Tuning a minibinder against a DinB-like protein

The target is a DinB-like domain-containing protein from Ktedonobacter.

Target sequence: MFDTTRKEYLLSLIQSEHARLEALLQPLSQQQMLQSGVAGSWSIKDILAHLTWWEQAMISEIVHGIELDPGLQGEPWSTERANALTVEAKRSTPLAAILSEFTNSYSQIVNMLESLEEKDLASAELFEHLANNTGRHYAEHRQMIESWLSL

Starting binder: MSKEKRERVERYVEFSLQSIENETKEFRARLAAGEDPERAAENFLFFLYMLRRRVRAFLRRLARE

Predicted complex (target, then binder):
Amino acid sequence: MFDTTRKEYLLSLIQSEHARLEALLQPLSQQQMLQSGVAGSWSIKDILAHLTWWEQAMISEIVHGIELDPGLQGEPWSTERANALTVEAKRSTPLAAILSEFTNSYSQIVNMLESLEEKDLASAELFEHLANNTGRHYAEHRQMIESWLSL
Amino acid sequence: MSKEKRERVERYVEFSLQSIENETKEFRARLAAGEDPERAAENFLFFLYMLRRRVRAFLRRLARE
């Protein structure tokens, strides 16, 4: 425990929570994945698009120094509105594409984290940013899906 | 500093203040809805992290002009 690096902790958190989420989704039908009301008005498909957007926004900020616009177009920041806009932008995207994007985004996160040095992860702000946009975010929505499934 | 550049800086500060107000209202709403206070606070801290990065991006863009 005392010898666990921040990188090892984040990788373990991300990989275990991704695996738990994937296992939860594996037996679900397409109809179940598209049914609204899992988290507010959102379906599981919407949740996956939401997770993917925040991961891609984080990669863009950390790797490229570019802030992604969730569609606010000059309006002041609001996380609630950013979430609504980014999910709406993906409503017409087919479920299969959303699943592929989610898987690809996870792979990019793992690759990015592997490339970071422990000295970069000494920043509590960066460490929390990574954890909150990946493993903790997966866990939050996994728990919402479990609740909806009565598990 | 040109008048145009000054106006852009002023607008950016105003947007930042409005963004902070929006996120503060969301934080209070989460607490009022019974969300775990630590989780609600982490969401607000995440916003502050993003705001700092936005300020740096704005300053970098301004410096290139």

All structures here are computed, so read every effect on binding as a prediction rather than a measurement.

Trial 1. Mutating the binder's Gln18 to Lys and Arg52 to Lys gives a predicted gain in affinity. The starting design cannot be docked reliably, but this variant can: Lys18, on helix 1, rests against the target's Pro76, and Lys52, on helix 2, forms a salt bridge with the target's Glu125. Neither mutation can be credited alone. Both carry forward into the parent, the best design so far and the base for the next trial.

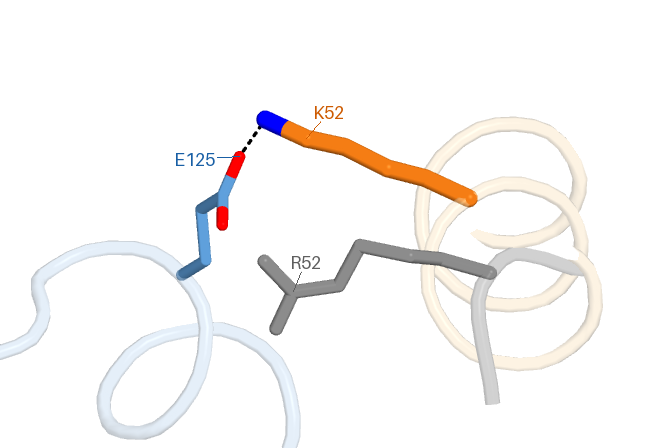
Arg52 to Lys beside the target's Glu125, with the old side chain gray, the new one orange and target residues blue. Only one of the repeated predictions is pictured each time, with dashes for its possible hydrogen bonds; only those that persist from model to model count as bonds in the text.

Trial 2. The expected effect of Tyr49 to Phe on affinity is detrimental. The helix 2 ring still lies against the target's Glu125 and His129 and adds Leu126, while the binder's Met50 loses touch with the target's Trp54. Tyrosine's hydroxyl may suit this partly polar patch, though it shows no hydrogen bond. Tyr49 stays.

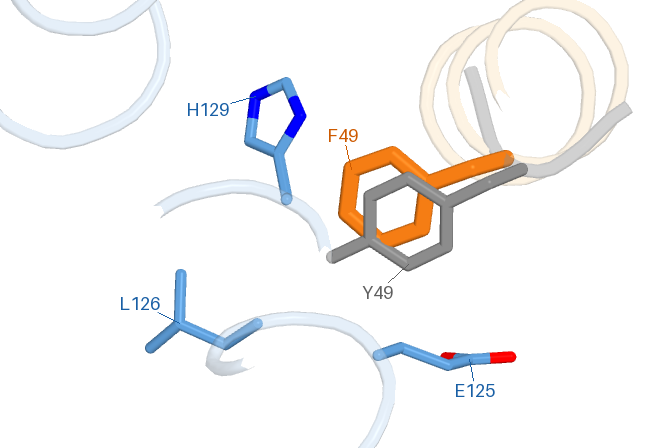
Tyr49 to Phe, with the target's Glu125, Leu126 and His129.

Trial 3. With Ser19 to Val and Glu26 to Gln, the variant is modelled as a much weaker binder than the parent. It has no dependable pose. In the parent's helix 1, Ser19 hydrogen-bonds to the backbone of the target's Trp77, and Glu26 to the target's Ser78 and Glu80 backbone. Valine lacks serine's hydroxyl, but either mutation could be responsible, and both are dropped.

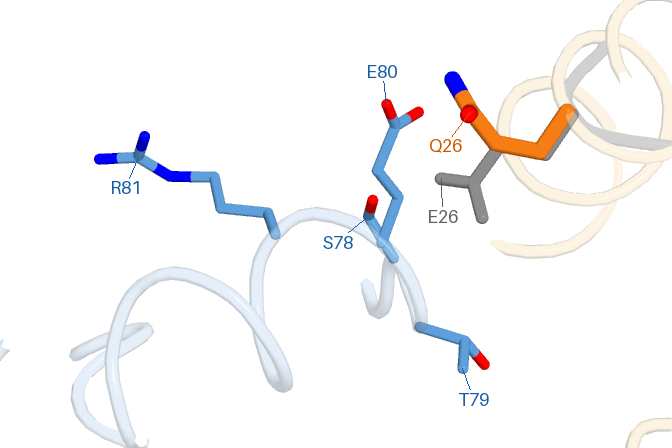
Glu26 to Gln, overlaid on the parent's pose, with the target's Ser78, Thr79, Glu80 and Arg81.

Trial 4. The Glu23 to Gln variant's affinity is estimated to be far lower than the parent's. Glu23, on helix 1, packs against the target's Trp77 and hydrogen-bonds to both the backbone and side chain of Thr79. With glutamine, no convincing pose emerges. The two residues are nearly the same size, which suggests that the carboxylate matters.

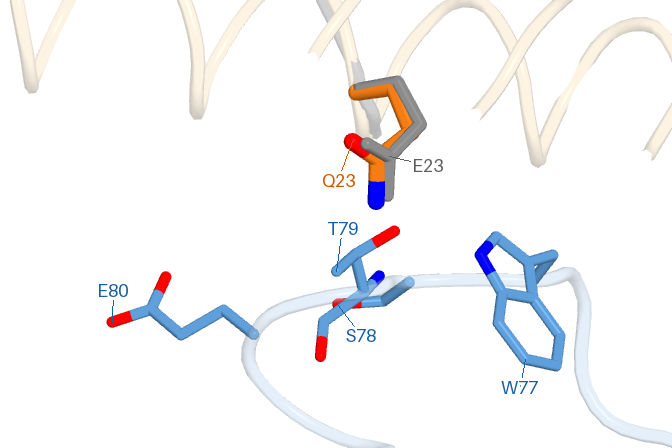
Glu23 to Gln, overlaid on the parent's pose, with the target's Trp77, Ser78, Thr79 and Glu80.

Trial 5. Met50 to Arg brings a predicted gain. Methionine, on helix 2, leans on the target's Trp54 and Trp77. Arginine instead forms salt bridges with the target's Glu61 and Glu67 and touches His129. Pairing with those acids plausibly outweighs the lost tryptophan contacts, and this variant becomes the parent.

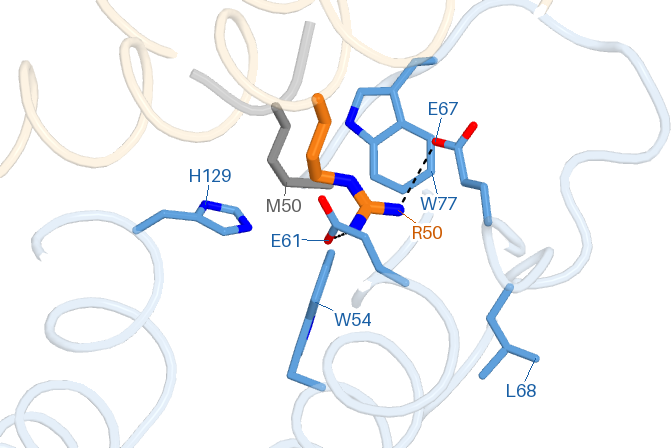
Met50 to Arg, with the target's Trp54, Glu61, Glu67, Leu68, Trp77 and His129.

Trial 6. Together, Glu23 to Ser and Glu26 to Met are expected to be highly detrimental. The variant finds no reliable placement. Serine is probably too short to copy Glu23's bonds to the target's Thr79, and methionine cannot replace Glu26's bonds to Ser78 and Glu80. The two effects cannot be separated, and the parent stands.

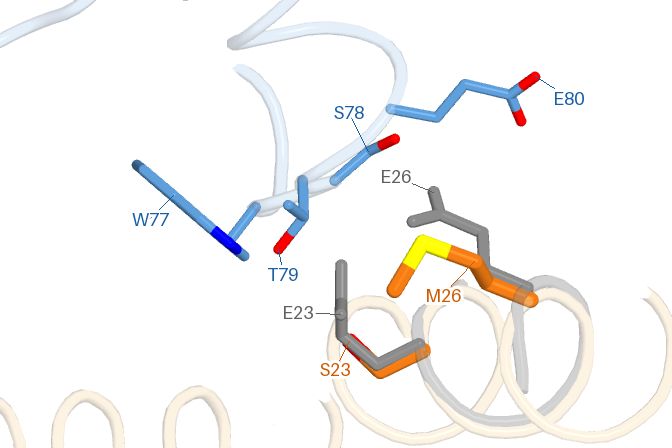
Glu23 to Ser and Glu26 to Met, overlaid on the parent's pose, with the target's Trp77, Ser78, Thr79 and Glu80.

Trial 7. Ser19 to Thr with Lys52 to Asn makes a far weaker binder in the model. Again the pose is uncertain. Threonine keeps a hydroxyl but adds bulk beside the target's Trp77, while asparagine lacks the charge for a salt bridge to Glu125. Either might do the damage, and neither is kept.

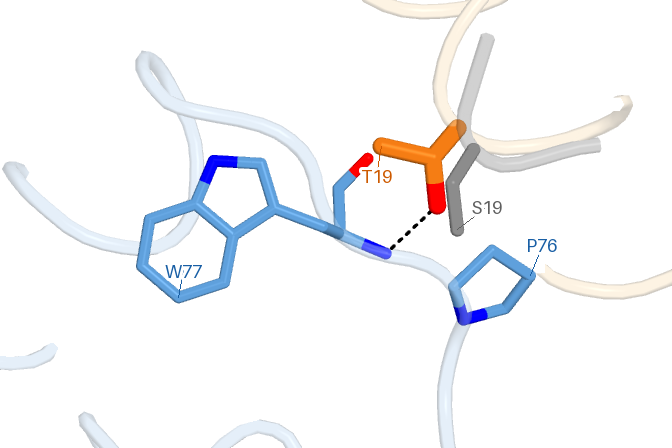
Ser19 to Thr, with the target's Pro76 and Trp77.

Trial 8. Estimated affinity for the Arg54 to Asn variant falls well below the parent's. The binder's Arg54, on helix 2, pairs with the target's Glu67. With the short, neutral asparagine, the binder adopts a different pose in which this residue touches Ile66. Arginine may help hold the original orientation, and it stays.

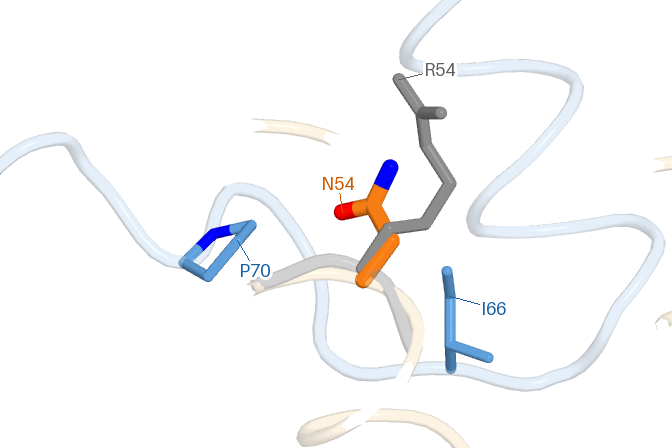
Arg54 to Asn, with the parent overlaid on the new pose and the target's Ile66 and Pro70.

Trial 9. Arg50 to Asp gives a large predicted loss. The salt bridges to the target's Glu61 and Glu67 vanish, aspartate only grazes Trp54, and contacts shift elsewhere along helix 2. A negative charge is probably unwelcome near these glutamates.

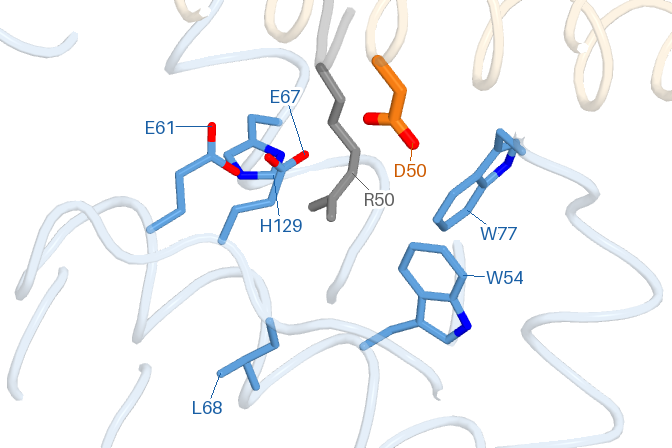
Arg50 to Asp, with the target's Trp54, Glu61, Glu67, Leu68, Trp77 and His129.

Trial 10. Glu42 to Thr has no expected effect on affinity. Glutamate, on helix 2, merely brushes the target's Asn132. Threonine sits more snugly against it, and the binder's Arg39 picks up a contact with the target's Glu140. These additions bring no clear advantage, so the parent keeps Glu42.

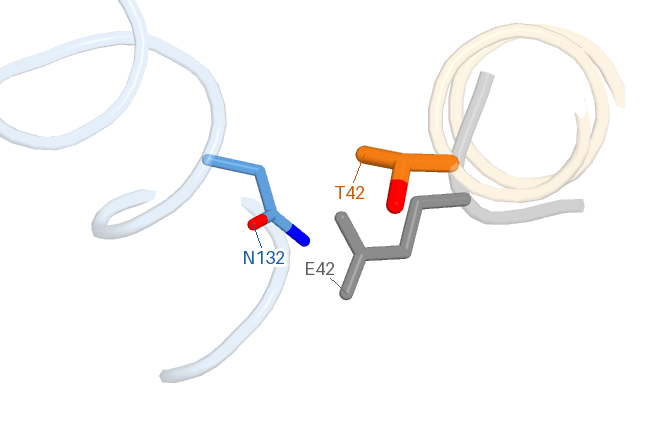
Glu42 to Thr, with the target's Asn132.

Trial 11. The Lys25 to Glu variant is predicted to be a much stronger binder than the parent. Neither residue at this helix 1 position touches the target consistently, so direct contacts do not explain the result. Elsewhere, the binder's Glu42 gains a hydrogen bond to the target's His129 and packs against Asn132, and the binder's Phe46 reaches the target's Met58, while Arg54 gives up its salt bridge to Glu67. The effect may be indirect, through how the helices settle. This is the new parent.

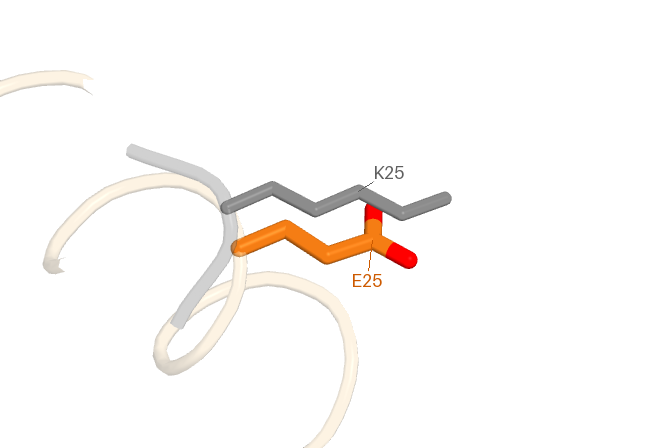
Lys25 to Glu, with no target residue near enough to draw.

Trial 12. For Phe15 to Asp, estimated affinity is lower than the parent's. The ring, on helix 1, covers the target's Glu75 and Pro76, whereas aspartate hardly reaches Gly74 and Pro76. Aromatic rings stack well on proline, so trading one for a small acid beside Glu75 is probably a poor exchange. Phe15 stays.

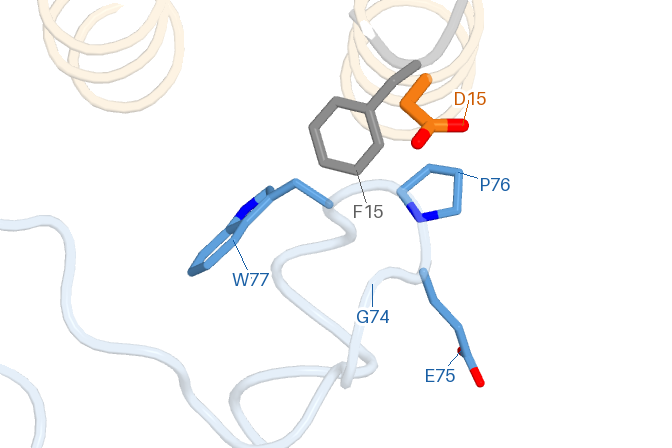
Phe15 to Asp, with the target's Gly74, Glu75, Pro76 and Trp77.

Trial 13. Glu23 to Gln, now on the current parent, gives a large predicted loss. This time a pose survives, and glutamine keeps the hydrogen bonds to the target's Thr79, though it no longer packs against that residue. On helix 2, Glu42 loses the target's His129 and Phe46 loses Met58. As in trial 4, the charge seems important, perhaps because a carboxylate accepts stronger hydrogen bonds than an amide.

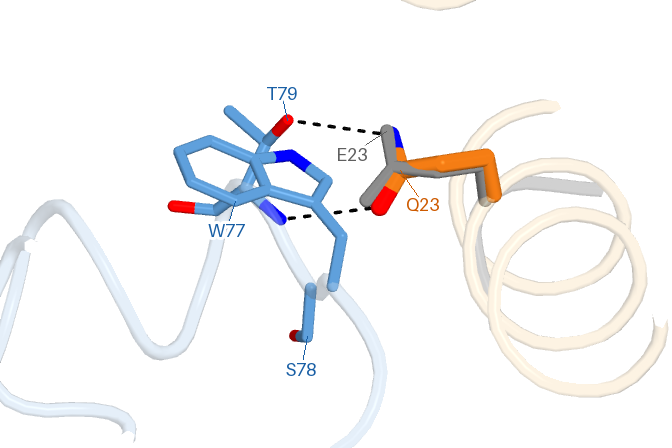
Glu23 to Gln, with the target's Trp77, Ser78 and Thr79.

Trial 14. The computed effect of Arg54 to Ile is strongly detrimental. In this parent, Arg54 forms a salt bridge with the target's Glu61, hydrogen-bonds to the Gly65 backbone and lies against Glu67. Isoleucine keeps only the Glu67 contact. Taken with trial 8, this suggests that the site needs a long, positive side chain.

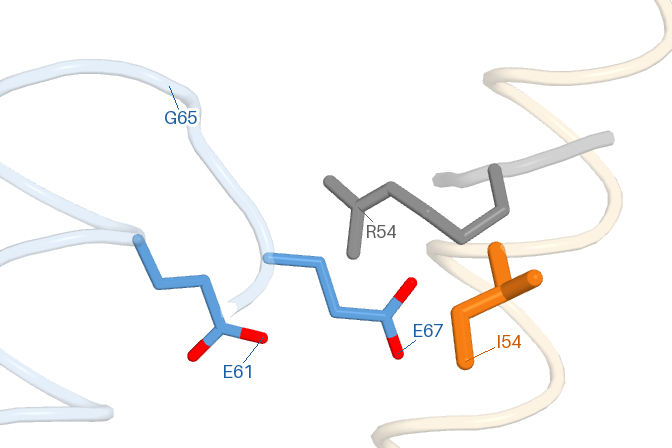
Arg54 to Ile, with the target's Glu61, Gly65 and Glu67.

Trial 15. The Arg39 to Gln variant is modelled as binding far more weakly than the parent. Arg39, on helix 2, pairs with the target's Glu140 and hydrogen-bonds to the backbone of Asn132. Glutamine makes no lasting contact, and the binder's Glu42 and Phe46 lose contacts too. Arginine appears to pin down this end of the helix, so it remains.

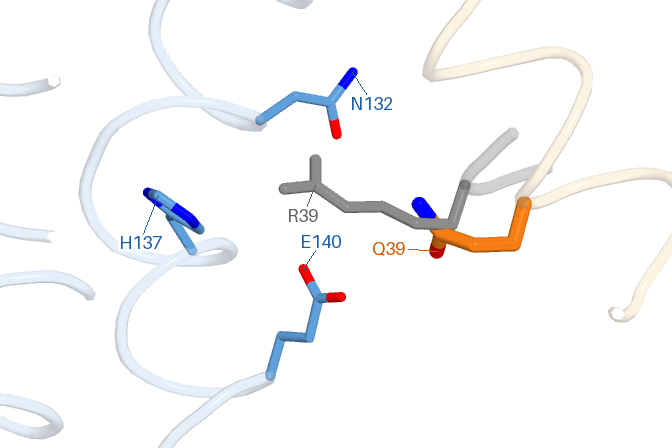
Arg39 to Gln, with the target's Asn132, His137 and Glu140.

Trial 16. With Ser19 to Ile, affinity is estimated to be far below the parent's. No trustworthy pose remains. Isoleucine cannot make serine's hydrogen bond to the backbone of the target's Trp77, and it may crowd the loop. Valine and threonine are also branched and larger than serine, so a tight fit would be consistent with trials 3 and 7, although only this trial changes Ser19 alone.

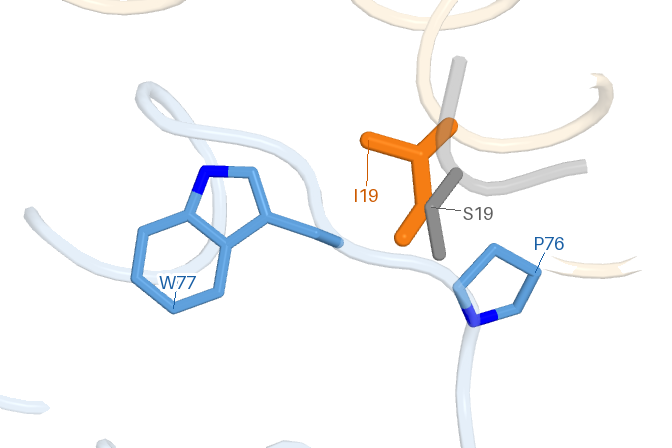
Ser19 to Ile, with the target's Pro76 and Trp77.

Trial 17. Glu42 to Asp produces a predicted loss. Aspartate retains the charge and the contact with the target's Asn132, but misses the hydrogen bond to His129, presumably because it is a carbon shorter. Threonine may have been tolerated in trial 10 because that parent had no such bond to lose. Glu42 stays.

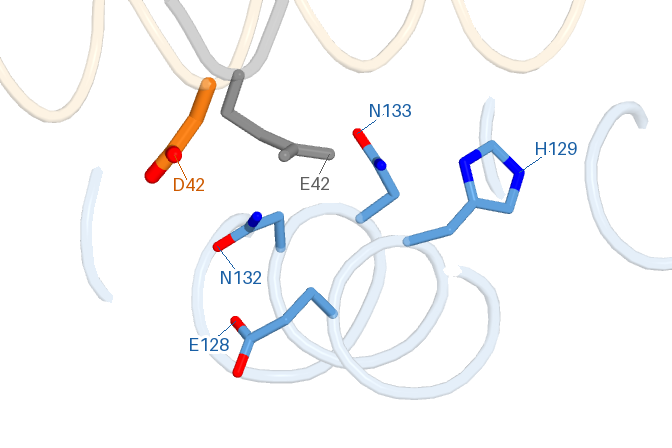
Glu42 to Asp, with the target's Glu128, His129, Asn132 and Asn133.

Trial 18. Arg50 to Met is expected to be very detrimental to affinity. Methionine still touches the target's Trp77 but gives up the salt bridge to Glu67 and the packing against Glu61. The binder's Arg54 takes over the Glu67 pairing, apparently without making up the difference. Alongside trials 5 and 9, this points to a preference for positive charge at position 50.

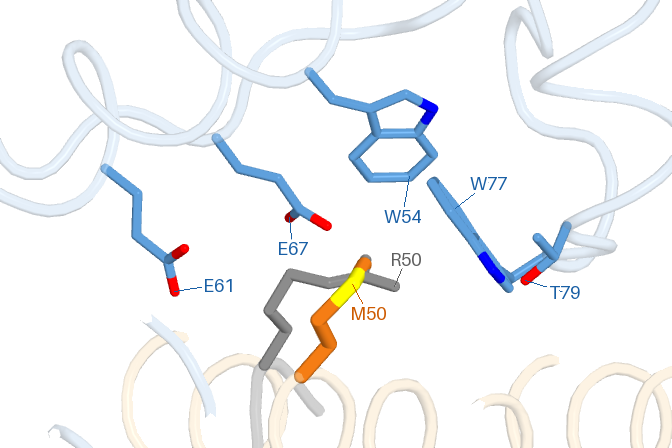
Arg50 to Met, with the target's Trp54, Glu61, Glu67, Trp77 and Thr79.

The best design overall comes from trial 11. It carries Gln18 to Lys, Lys25 to Glu, Met50 to Arg and Arg52 to Lys, has a confidently modelled interface, and is predicted to bind far better than the start.

Final binder: MSKEKRERVERYVEFSLKSIENETEEFRARLAAGEDPERAAENFLFFLYRLKRRVRAFLRRLARE

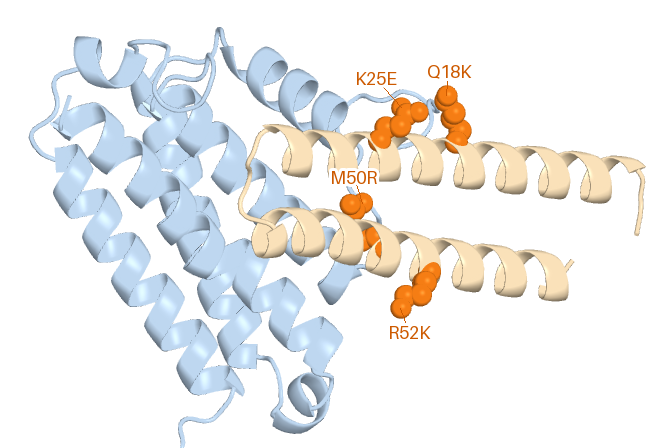
The final complex, with the target pale blue, the binder pale orange and the side chains that differ from the start as orange spheres.

So what does this target want? On helix 1, the predictions favor a close, polar fit to the target's stretch from Glu75 to Glu80: an aromatic Phe15 over Pro76, a small Ser19 bonded to the Trp77 backbone, and a charged Glu23 at Thr79. Lys18 and Glu26 also contact this stretch, but are never mutated alone. Glu is favored over Lys at position 25, away from the interface.

On helix 2, the predictions favor long, positive side chains facing the target's acids: Arg39 at Glu140, and Arg50 and Arg54 at Glu61 and Glu67. Lys52 and Arg53 add salt bridges to Glu125 and Glu61, though their individual worth is untested. Glu42 and Tyr49 are preferred beside the target's His129, and the binder's Phe46 and Phe47, never varied, provide aromatic packing against the target's Trp54, Met58 and Trp77.

The predictions argue against bulk at binder position 19, an acid at 15 or 50, and neutral replacements at 23, 39, 50 or 54. Even conservative mutations, such as Tyr49 to Phe and Glu42 to Asp, are expected to cost affinity.